# Mutating an antibody Fv against a DUF1653 domain-containing protein

The target is a DUF1653 domain-containing protein from the Terrabacteria group.

Target sequence: MQELQIGRVYRHFKGDYYLVEGLAHDSESGVPCVIYRKLYGDGGLWVRPLEMFLSRVDREKYPEVRQEYRFQLQEIASVAHHGE

Starting Fv, numbered sequentially along each chain: VH: QVQLVQSGAEVKKPGASVKVSCKASGYTFIVHNMHWVRQAPGQGLEWMGTIFVVDGITNYAQKFQGRVSMTRDTSTSTVYMELSSLRYEDTAVYYCARFTPTYSDDGEGIKTVYIDYWGQGTLVTVSS VL: QSVLTQPASVSGSPGQSITISCTGTSSDIGNLDYLSWYQQHPGKAPKLMIYEVSKRPSGVSSRFSGSKSGNTASLTISGLQAEDEADYYCFSKGKNLKYVFGGGTKLTVL

Computed backbone of the complex, before any changes:
Amino acid sequence: MQELQIGRVYRHFKGDYYLVEGLAHDSESGVPCVIYRKLYGDGGLWVRPLEMFLSRVDREKYPEVRQEYRFQLQEIASVAHHGE
Amino acid sequence: QVQLVQSGAEVKKPGASVKVSCKASGYTFIVHNMHWVRQAPGQGLEWMGTIFVVDGITNYAQKFQGRVSMTRDTSTSTVYMELSSLRYEDTAVYYCARFTPTYSDDGEGIKTVYIDYWGQGTLVTVSS
Amino acid sequence: QSVLTQPASVSGSPGQSITISCTGTSSDIGNLDYLSWYQQHPGKAPKLMIYEVSKRPSGVSSRFSGSKSGNTASLTISGLQAEDEADYYCFSKGKNLKYVFGGGTKLTVL
Repeated sequence: MQELQIGRVYRHFKGDYYLVEGLAHDSESGVPCVIYRKLYGDGGLWVRPLEMFLSRVDREKYPEVRQEYRFQLQEIASVAHHGE
Repeated sequence: QVQLVQSGAEVKKPGASVKVSCKASGYTFIVHNMHWVRQAPGQGLEWMGTIFVVDGITNYAQKFQGRVSMTRDTSTSTVYMELSSLRYEDTAVYYCARFTPTYSDDGEGIKTVYIDYWGQGTLVTVSS
Repeated sequence: QSVLTQPASVSGSPGQSITISCTGTSSDIGNLDYLSWYQQHPGKAPKLMIYEVSKRPSGVSSRFSGSKSGNTASLTISGLQAEDEADYYCFSKGKNLKYVFGGGTKLTVL
């Protein structure tokens, strides 16, 4: 369904932005997890199970949220400086 | 609706190899690992190994190390198990079995892992 | 043989309760927190009956229950019915993300 894009920016439905930096396995269970960095505050590195990172907003708990996914891929252009 | 559909039965000679496929549908393929499990006639279930679908890394039962290879193709949502240097005792039904986690209420913790769906099984017969 | 030991067979009469045990016999198997149970009828793929020791998936009868005490897990089937006649396997995570099935138990309904 939604596919994870490493190296891209995602917006959490509560308003904050994150950079997805990679994937890893949870050492206890083997479950795939997303490694992502806060683009605010101290810039800390965090982890969440991949399925939960890709999951949809709970409409019963957050009926006012217009964003479909809990973390929504942002269309931020990767633009090199054109010209000299 | 989750489905795991395996390739058809195979007859092989001792020393040959067999490659069984398992096509997954109805879920996000990369968020679930996949087990391979076999069952010889009249015998119990035997775990062979797990493929970590997100990146293709594998973890094999010691008994099969060196003879088994598990791979996946994310573009077709298919996992494969290849068993080489076949022996008569490798005659069995081979199953793919979906690895499934459950999560804490906040979604940040992992509570358990288990098998929730099984393929229909692929009979591999090793005979001369 | 298996580090999860099950009795080879158990039997009961219709309407009775029976219990199938699954005992971890090695430190490699840990505390059985990830223990699950599977039912298999002849010629069919296994079916999940219990996960996380005692949880029942949707569609599984409440006659099936699971528990553990120490290094032994138990599957209990109450109100035994003819269709419960099958093989039953426990399954658990061991060390280094290795997994193991118990040897299996044949349940006969007399």

All the structures and effects on binding described here come from a structure prediction model, and none has been measured at the bench.

## The CDR3 loops and the target's D26 to V31 stretch

The first variant combines I to Y at heavy position 110 with L to R at light position 97. Heavy I110 rests against target D26, V31 and P49, and light L97 covers target S29 and G30. Adding these mutations should make binding much weaker. The model can no longer place the antibody reliably, so there are no new contacts to read. A bulky ring or a long charged side chain may fit poorly where an aliphatic one sat, but I can't separate the two.

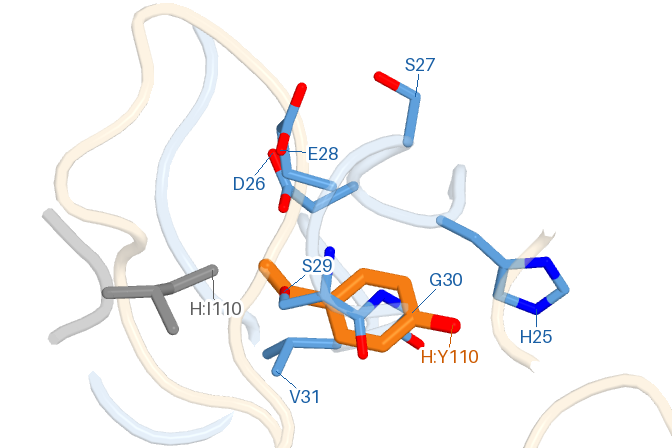
I to Y at heavy position 110, overlaid on the earlier pose, with the old side chain gray, the new one orange and target H25 through V31 blue. These views use one predicted model apiece and draw its polar contacts as dashes; the discussion ignores those that don't recur across predictions.

Next is F to E at heavy position 99, where the phenylalanine lies against target V31. I'd call this a predicted winner for binding, and it becomes the running best. Heavy E99 gives up that contact and only grazes target S29. No new bond explains the gain, though the large ring may have been an awkward fit.

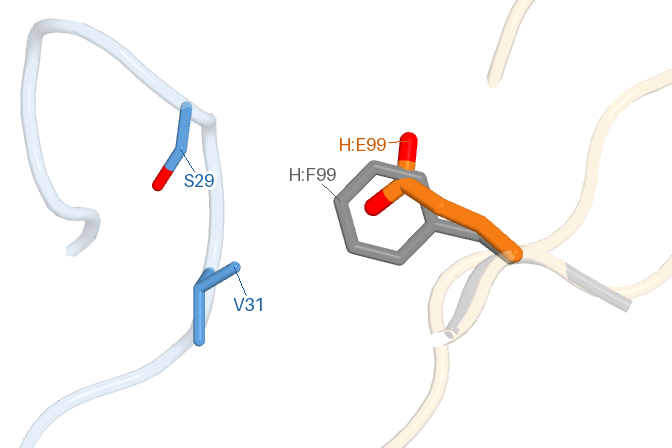
F to E at heavy position 99, beside target S29 and V31.

Then come N to Y at heavy position 33 and L to M at light position 97. Heavy N33 hydrogen-bonds to the backbone of target G30, while light L97 meets target S29 and G30. Predicted affinity stands far below that of the running best. No trustworthy pose emerges. Tyrosine may be too large so near the target's backbone, although the methionine could also be responsible.

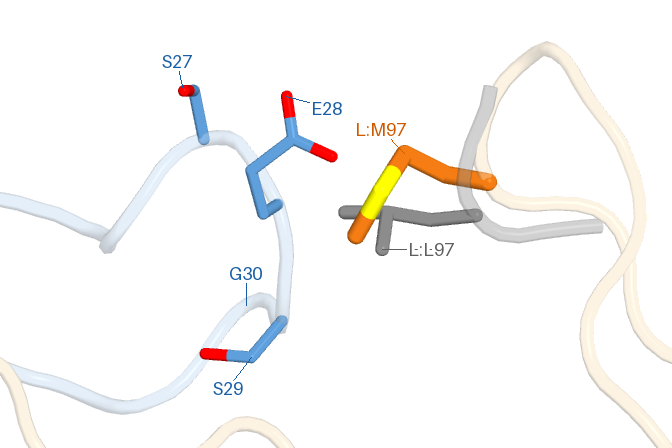
L to M at light position 97, overlaid on the earlier pose, with target S27 through G30.

## The target's helix and the loop around G30

The mutation Y to R at heavy position 103 replaces a ring that lies across target P49, E51 and M52 and hydrogen-bonds to that glutamate. The computed consequence for complex formation is a large loss, and the pose becomes uncertain. Arginine could in principle pair with target E51, but I suspect it can't replace the broad, flat surface that tyrosine offers the proline and methionine.

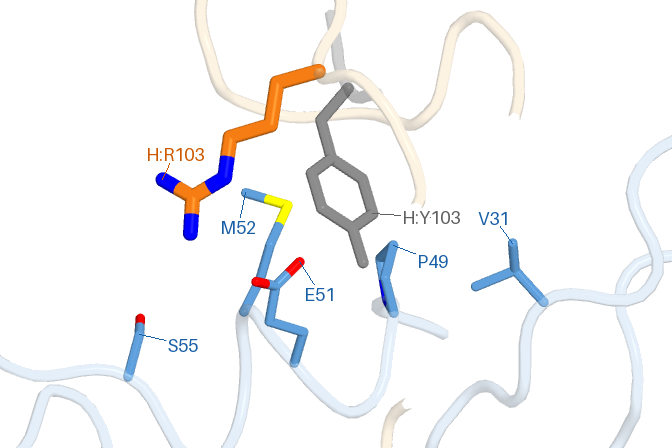
Y to R at heavy position 103, with target V31, P49, E51, M52 and S55.

With L to S at light position 97, the leucine over target S29 and G30 changes on its own. The substitution is predicted to reduce affinity sharply. Serine makes no lasting contact, and heavy D55 also stops packing against target H25. The short polar side chain probably can't reach a loop that leucine helps hold in place.

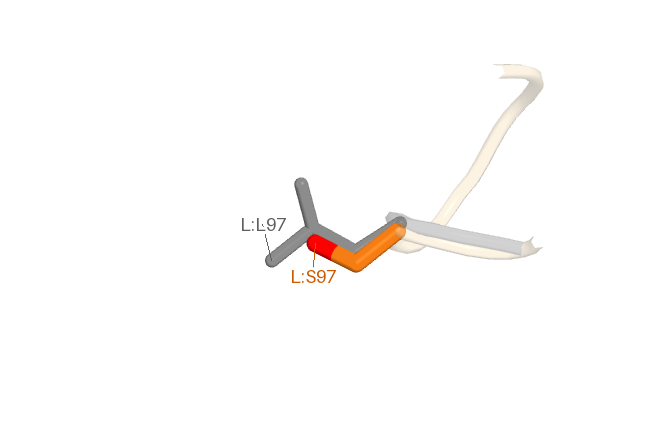
L to S at light position 97, with the earlier binder overlaid on the new pose and no target residues drawn.

Another variant pairs N to D at heavy position 33 with Y to D at light position 99. The asparagine bonds to the backbone of target G30, and the tyrosine just brushes target S29. This is modelled as about as good a binder as the running best, which stays unchanged.

Heavy D33 only skims target G30 and P32, and light D99 has no steady partner. Heavy V54 takes over from heavy I30 on target L50, and heavy D55 loses its packing with target H25. Light K93 drops its backbone bond to target E28 and joins light Y34 against target S29. These gains and losses may simply cancel.

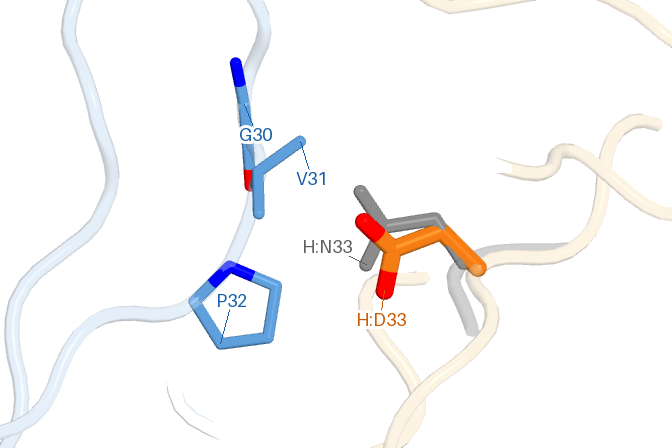
N to D at heavy position 33, beside target G30, V31 and P32.

Now take N to V at heavy position 33 with L to Y at light position 97, again replacing the residue bonded to target G30 and the one covering target S29 and G30. Adding the pair should weaken binding considerably. Light Y97 keeps the packing and even hydrogen-bonds to the backbone of target D26 and S27. But heavy V33 holds no contact, the pose shifts, and heavy D55 no longer packs against target H25. The new bonds seem to come at the expense of the overall fit.

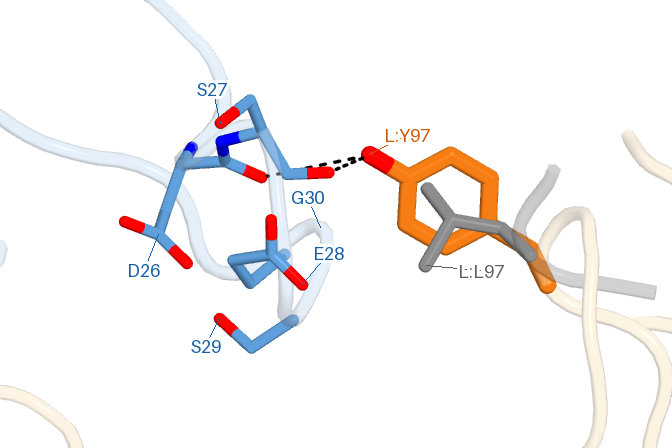
L to Y at light position 97, with target D26 through G30.

## CDR-H1, CDR-H3 and the light-chain edge

The next variant carries V to T at heavy position 31 and D to S at heavy position 105. Heavy V31 sits against target L50 and E51, while heavy D105 has no regular contact. I'd call the pair a winner for predicted binding, and both mutations join heavy E99 in the running best.

Heavy T31 touches the same two residues and heavy S105 stays free, so the contacts don't explain the gain. Threonine keeps valine's branched shape and may be more comfortable beside a glutamate. Removing a negative charge could also help against a site bearing several acidic residues.

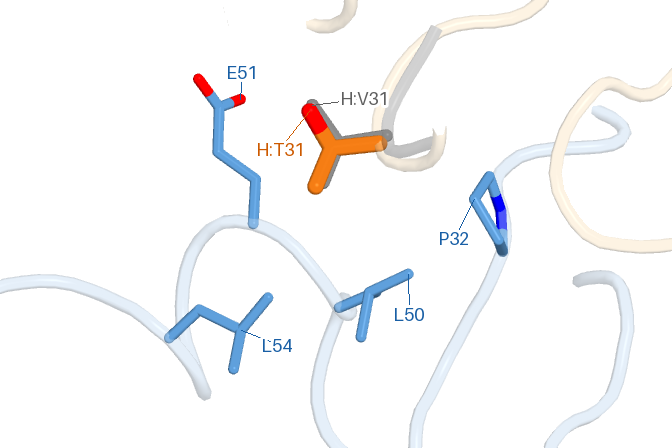
V to T at heavy position 31, with target P32, L50, E51 and L54.

With E to L at heavy position 99, the glutamate that grazes target S29 becomes nonpolar. The model sees essentially no difference in complex formation, and the glutamate stays. Leucine grazes the same serine, and light K93 picks up packing against target E28. Since a charged and a nonpolar side chain do equally well, the earlier gain probably came from removing phenylalanine.

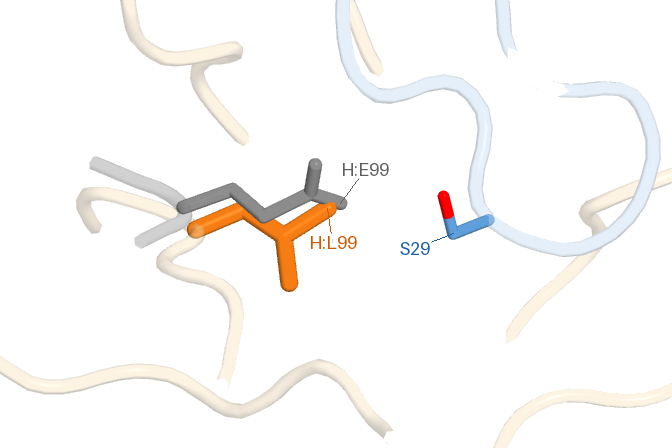
E to L at heavy position 99, beside target S29.

Then D to L at heavy position 106 arrives with Y to L at light position 34. The aspartate has no steady target contact, and the tyrosine lightly touches target E28 and S29. These substitutions are predicted to reduce affinity greatly. Neither leucine engages the target, and heavy E108 loses its packing against target R48. The change at heavy position 106 may disturb how CDR-H3 presents that glutamate, though this variant alone can't establish it.

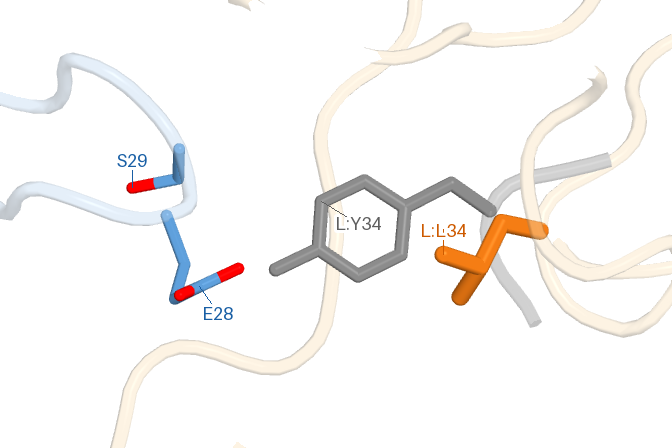
Y to L at light position 34, with target E28 and S29.

Consider I to V at heavy position 30 together with Y to H at heavy position 103. The isoleucine leans on target L50, and the tyrosine spans target P49, E51 and M52. This variant is expected to be a far worse binder than the running best, and it has no dependable pose. Histidine's smaller, more polar ring may cover the patch poorly, though trimming the isoleucine could contribute.

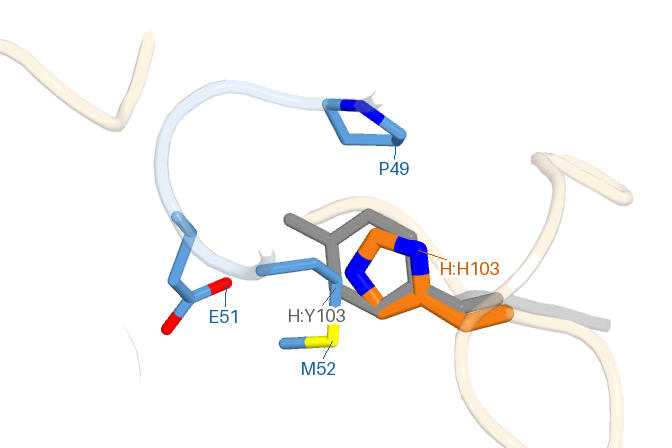
Y to H at heavy position 103, with target P49, E51 and M52.

The same tyrosine changes in Y to I at heavy position 103, here with V to L at heavy position 113, whose valine is in marginal contact with target S29 and V31. Adding these should make binding much weaker. Again the model can't settle on an arrangement. Isoleucine has neither a flat face nor a hydroxyl, so hydrophobicity alone may be insufficient, with the caveat that the second mutation isn't tested separately.

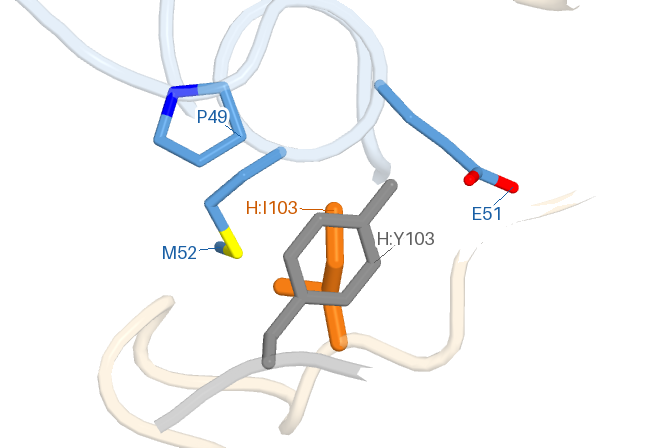
Y to I at heavy position 103, with target P49, E51 and M52.

## The CDR1 loops and their neighbours

Next are T to N at heavy position 31 and F to L at heavy position 52. The threonine contacts target L50 and E51, and the phenylalanine covers target H25 and G30. I'd call this pair a predicted loser for binding. Heavy N31 retains only target E51, and heavy L52 only target H25. Each gives up some packing, and either loss could account for the decline.

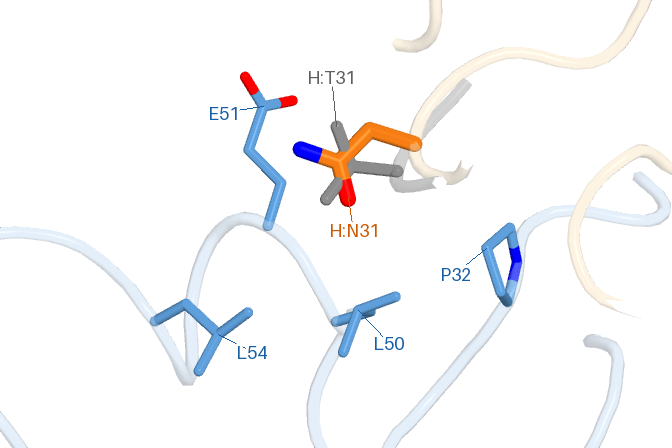
T to N at heavy position 31, with target P32, L50, E51 and L54.

Now Y to L at light position 34 appears alone, removing the ring that brushes target E28 and S29. Computed affinity is diminished against the running best. Leucine makes no persistent contact, suggesting that even the tyrosine's light touch is useful. The drop is smaller than when heavy D106 changed too, so that mutation probably did harm of its own.

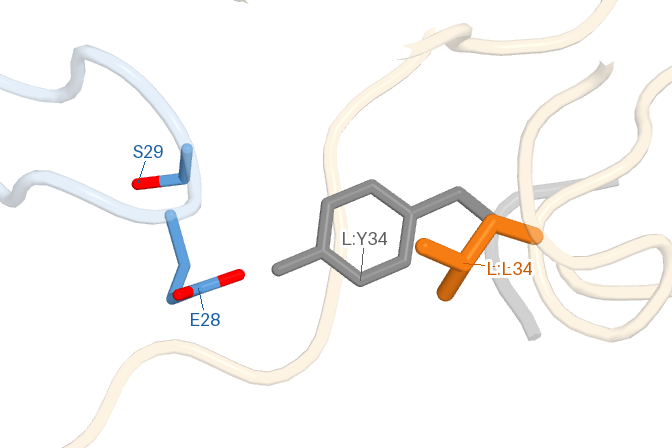
Y to L at light position 34 as a single mutation, with target E28 and S29.

Another variant joins T to N at heavy position 28 with G to S at light position 30. The threonine rests on target M1, and the glycine has no stable contact. The predicted consequence for complex formation is a gain, and both mutations enter the running best.

Heavy N28 keeps target M1 and adds a hydrogen bond to the backbone of target Q2, while heavy V54 gains packing against target L50. Light S30 remains unengaged. The amide's longer reach is the most visible explanation, but I can't exclude an indirect effect of the serine on its loop.

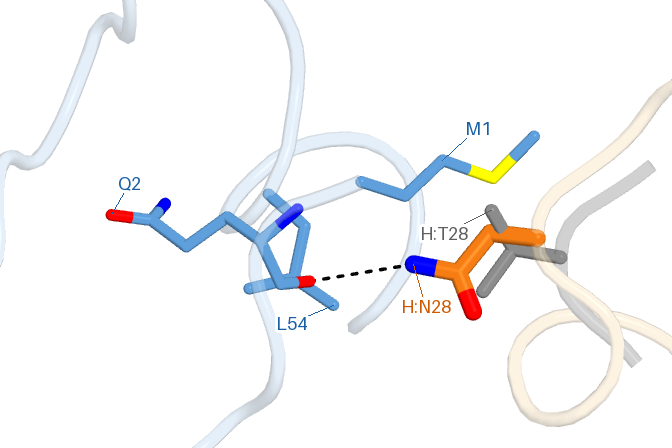
T to N at heavy position 28, with target M1, Q2 and L54.

Then come N to L at heavy position 28 and Y to M at heavy position 103. The asparagine engages target M1 and Q2, and the tyrosine target P49, E51 and M52. The variant is modelled as a much worse binder than the running best, with no reliable placement on the target. Neither replacement can make its predecessor's side-chain hydrogen bond, and flexible methionine is probably a poor stand-in for a rigid ring.

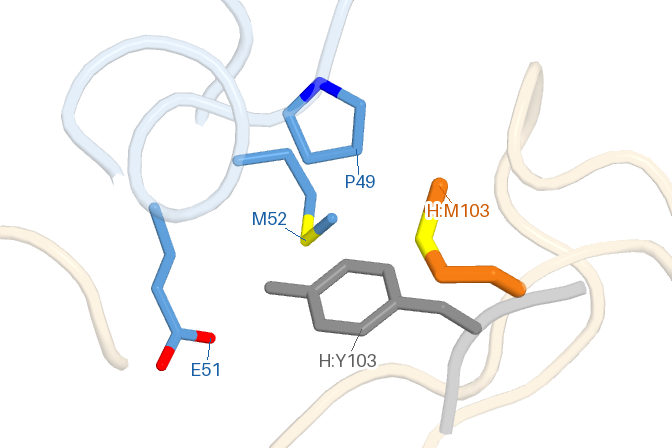
Y to M at heavy position 103, with target P49, E51 and M52.

## The interface as a whole

The best design carries T to N at position 28, V to T at 31, F to E at 99 and D to S at 105 in the heavy chain, plus G to S at light position 30. It is predicted to bind far better than the starting Fv, with moderate confidence in the modelled interface.

Its sequence: VH: QVQLVQSGAEVKKPGASVKVSCKASGYNFITHNMHWVRQAPGQGLEWMGTIFVVDGITNYAQKFQGRVSMTRDTSTSTVYMELSSLRYEDTAVYYCARETPTYSSDGEGIKTVYIDYWGQGTLVTVSS VL: QSVLTQPASVSGSPGQSITISCTGTSSDISNLDYLSWYQQHPGKAPKLMIYEVSKRPSGVSSRFSGSKSGNTASLTISGLQAEDEADYYCFSKGKNLKYVFGGGTKLTVL

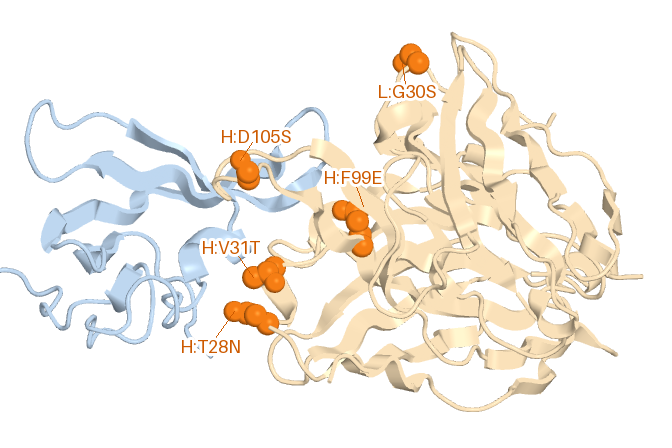
The whole final complex, with the target pale blue, the binder pale orange and the side chains that differ from the start as orange spheres.

At the target's helix, the predictions favor tyrosine at heavy position 103, covering target P49 and M52 and bonding to target E51. Every variant replacing it fares far worse, although only arginine is tried alone. Nearby, they favor a small branched residue such as threonine at heavy position 31 and, more tentatively, an amide at heavy position 28 that reaches the target's N-terminal backbone.

Along the target's loop, they favor leucine at light position 97, tyrosine at light position 34, and glutamate or leucine over phenylalanine at heavy position 99. Heavy position 33 appears to suit a small polar side chain, though it only changes in pairs. The best model also keeps hydrophobic packing from heavy I30, F52, V54, P101 and I110, the hydrogen bond from heavy D55 to target H25, and the salt bridge from heavy E108 to target R48.

The predictions argue against shortening the side chains that just reach the target's loop, and against extra bulk that gains hydrogen bonds while the pose shifts. They also suggest caution with residues such as heavy D106, which may support the interface without making a steady contact.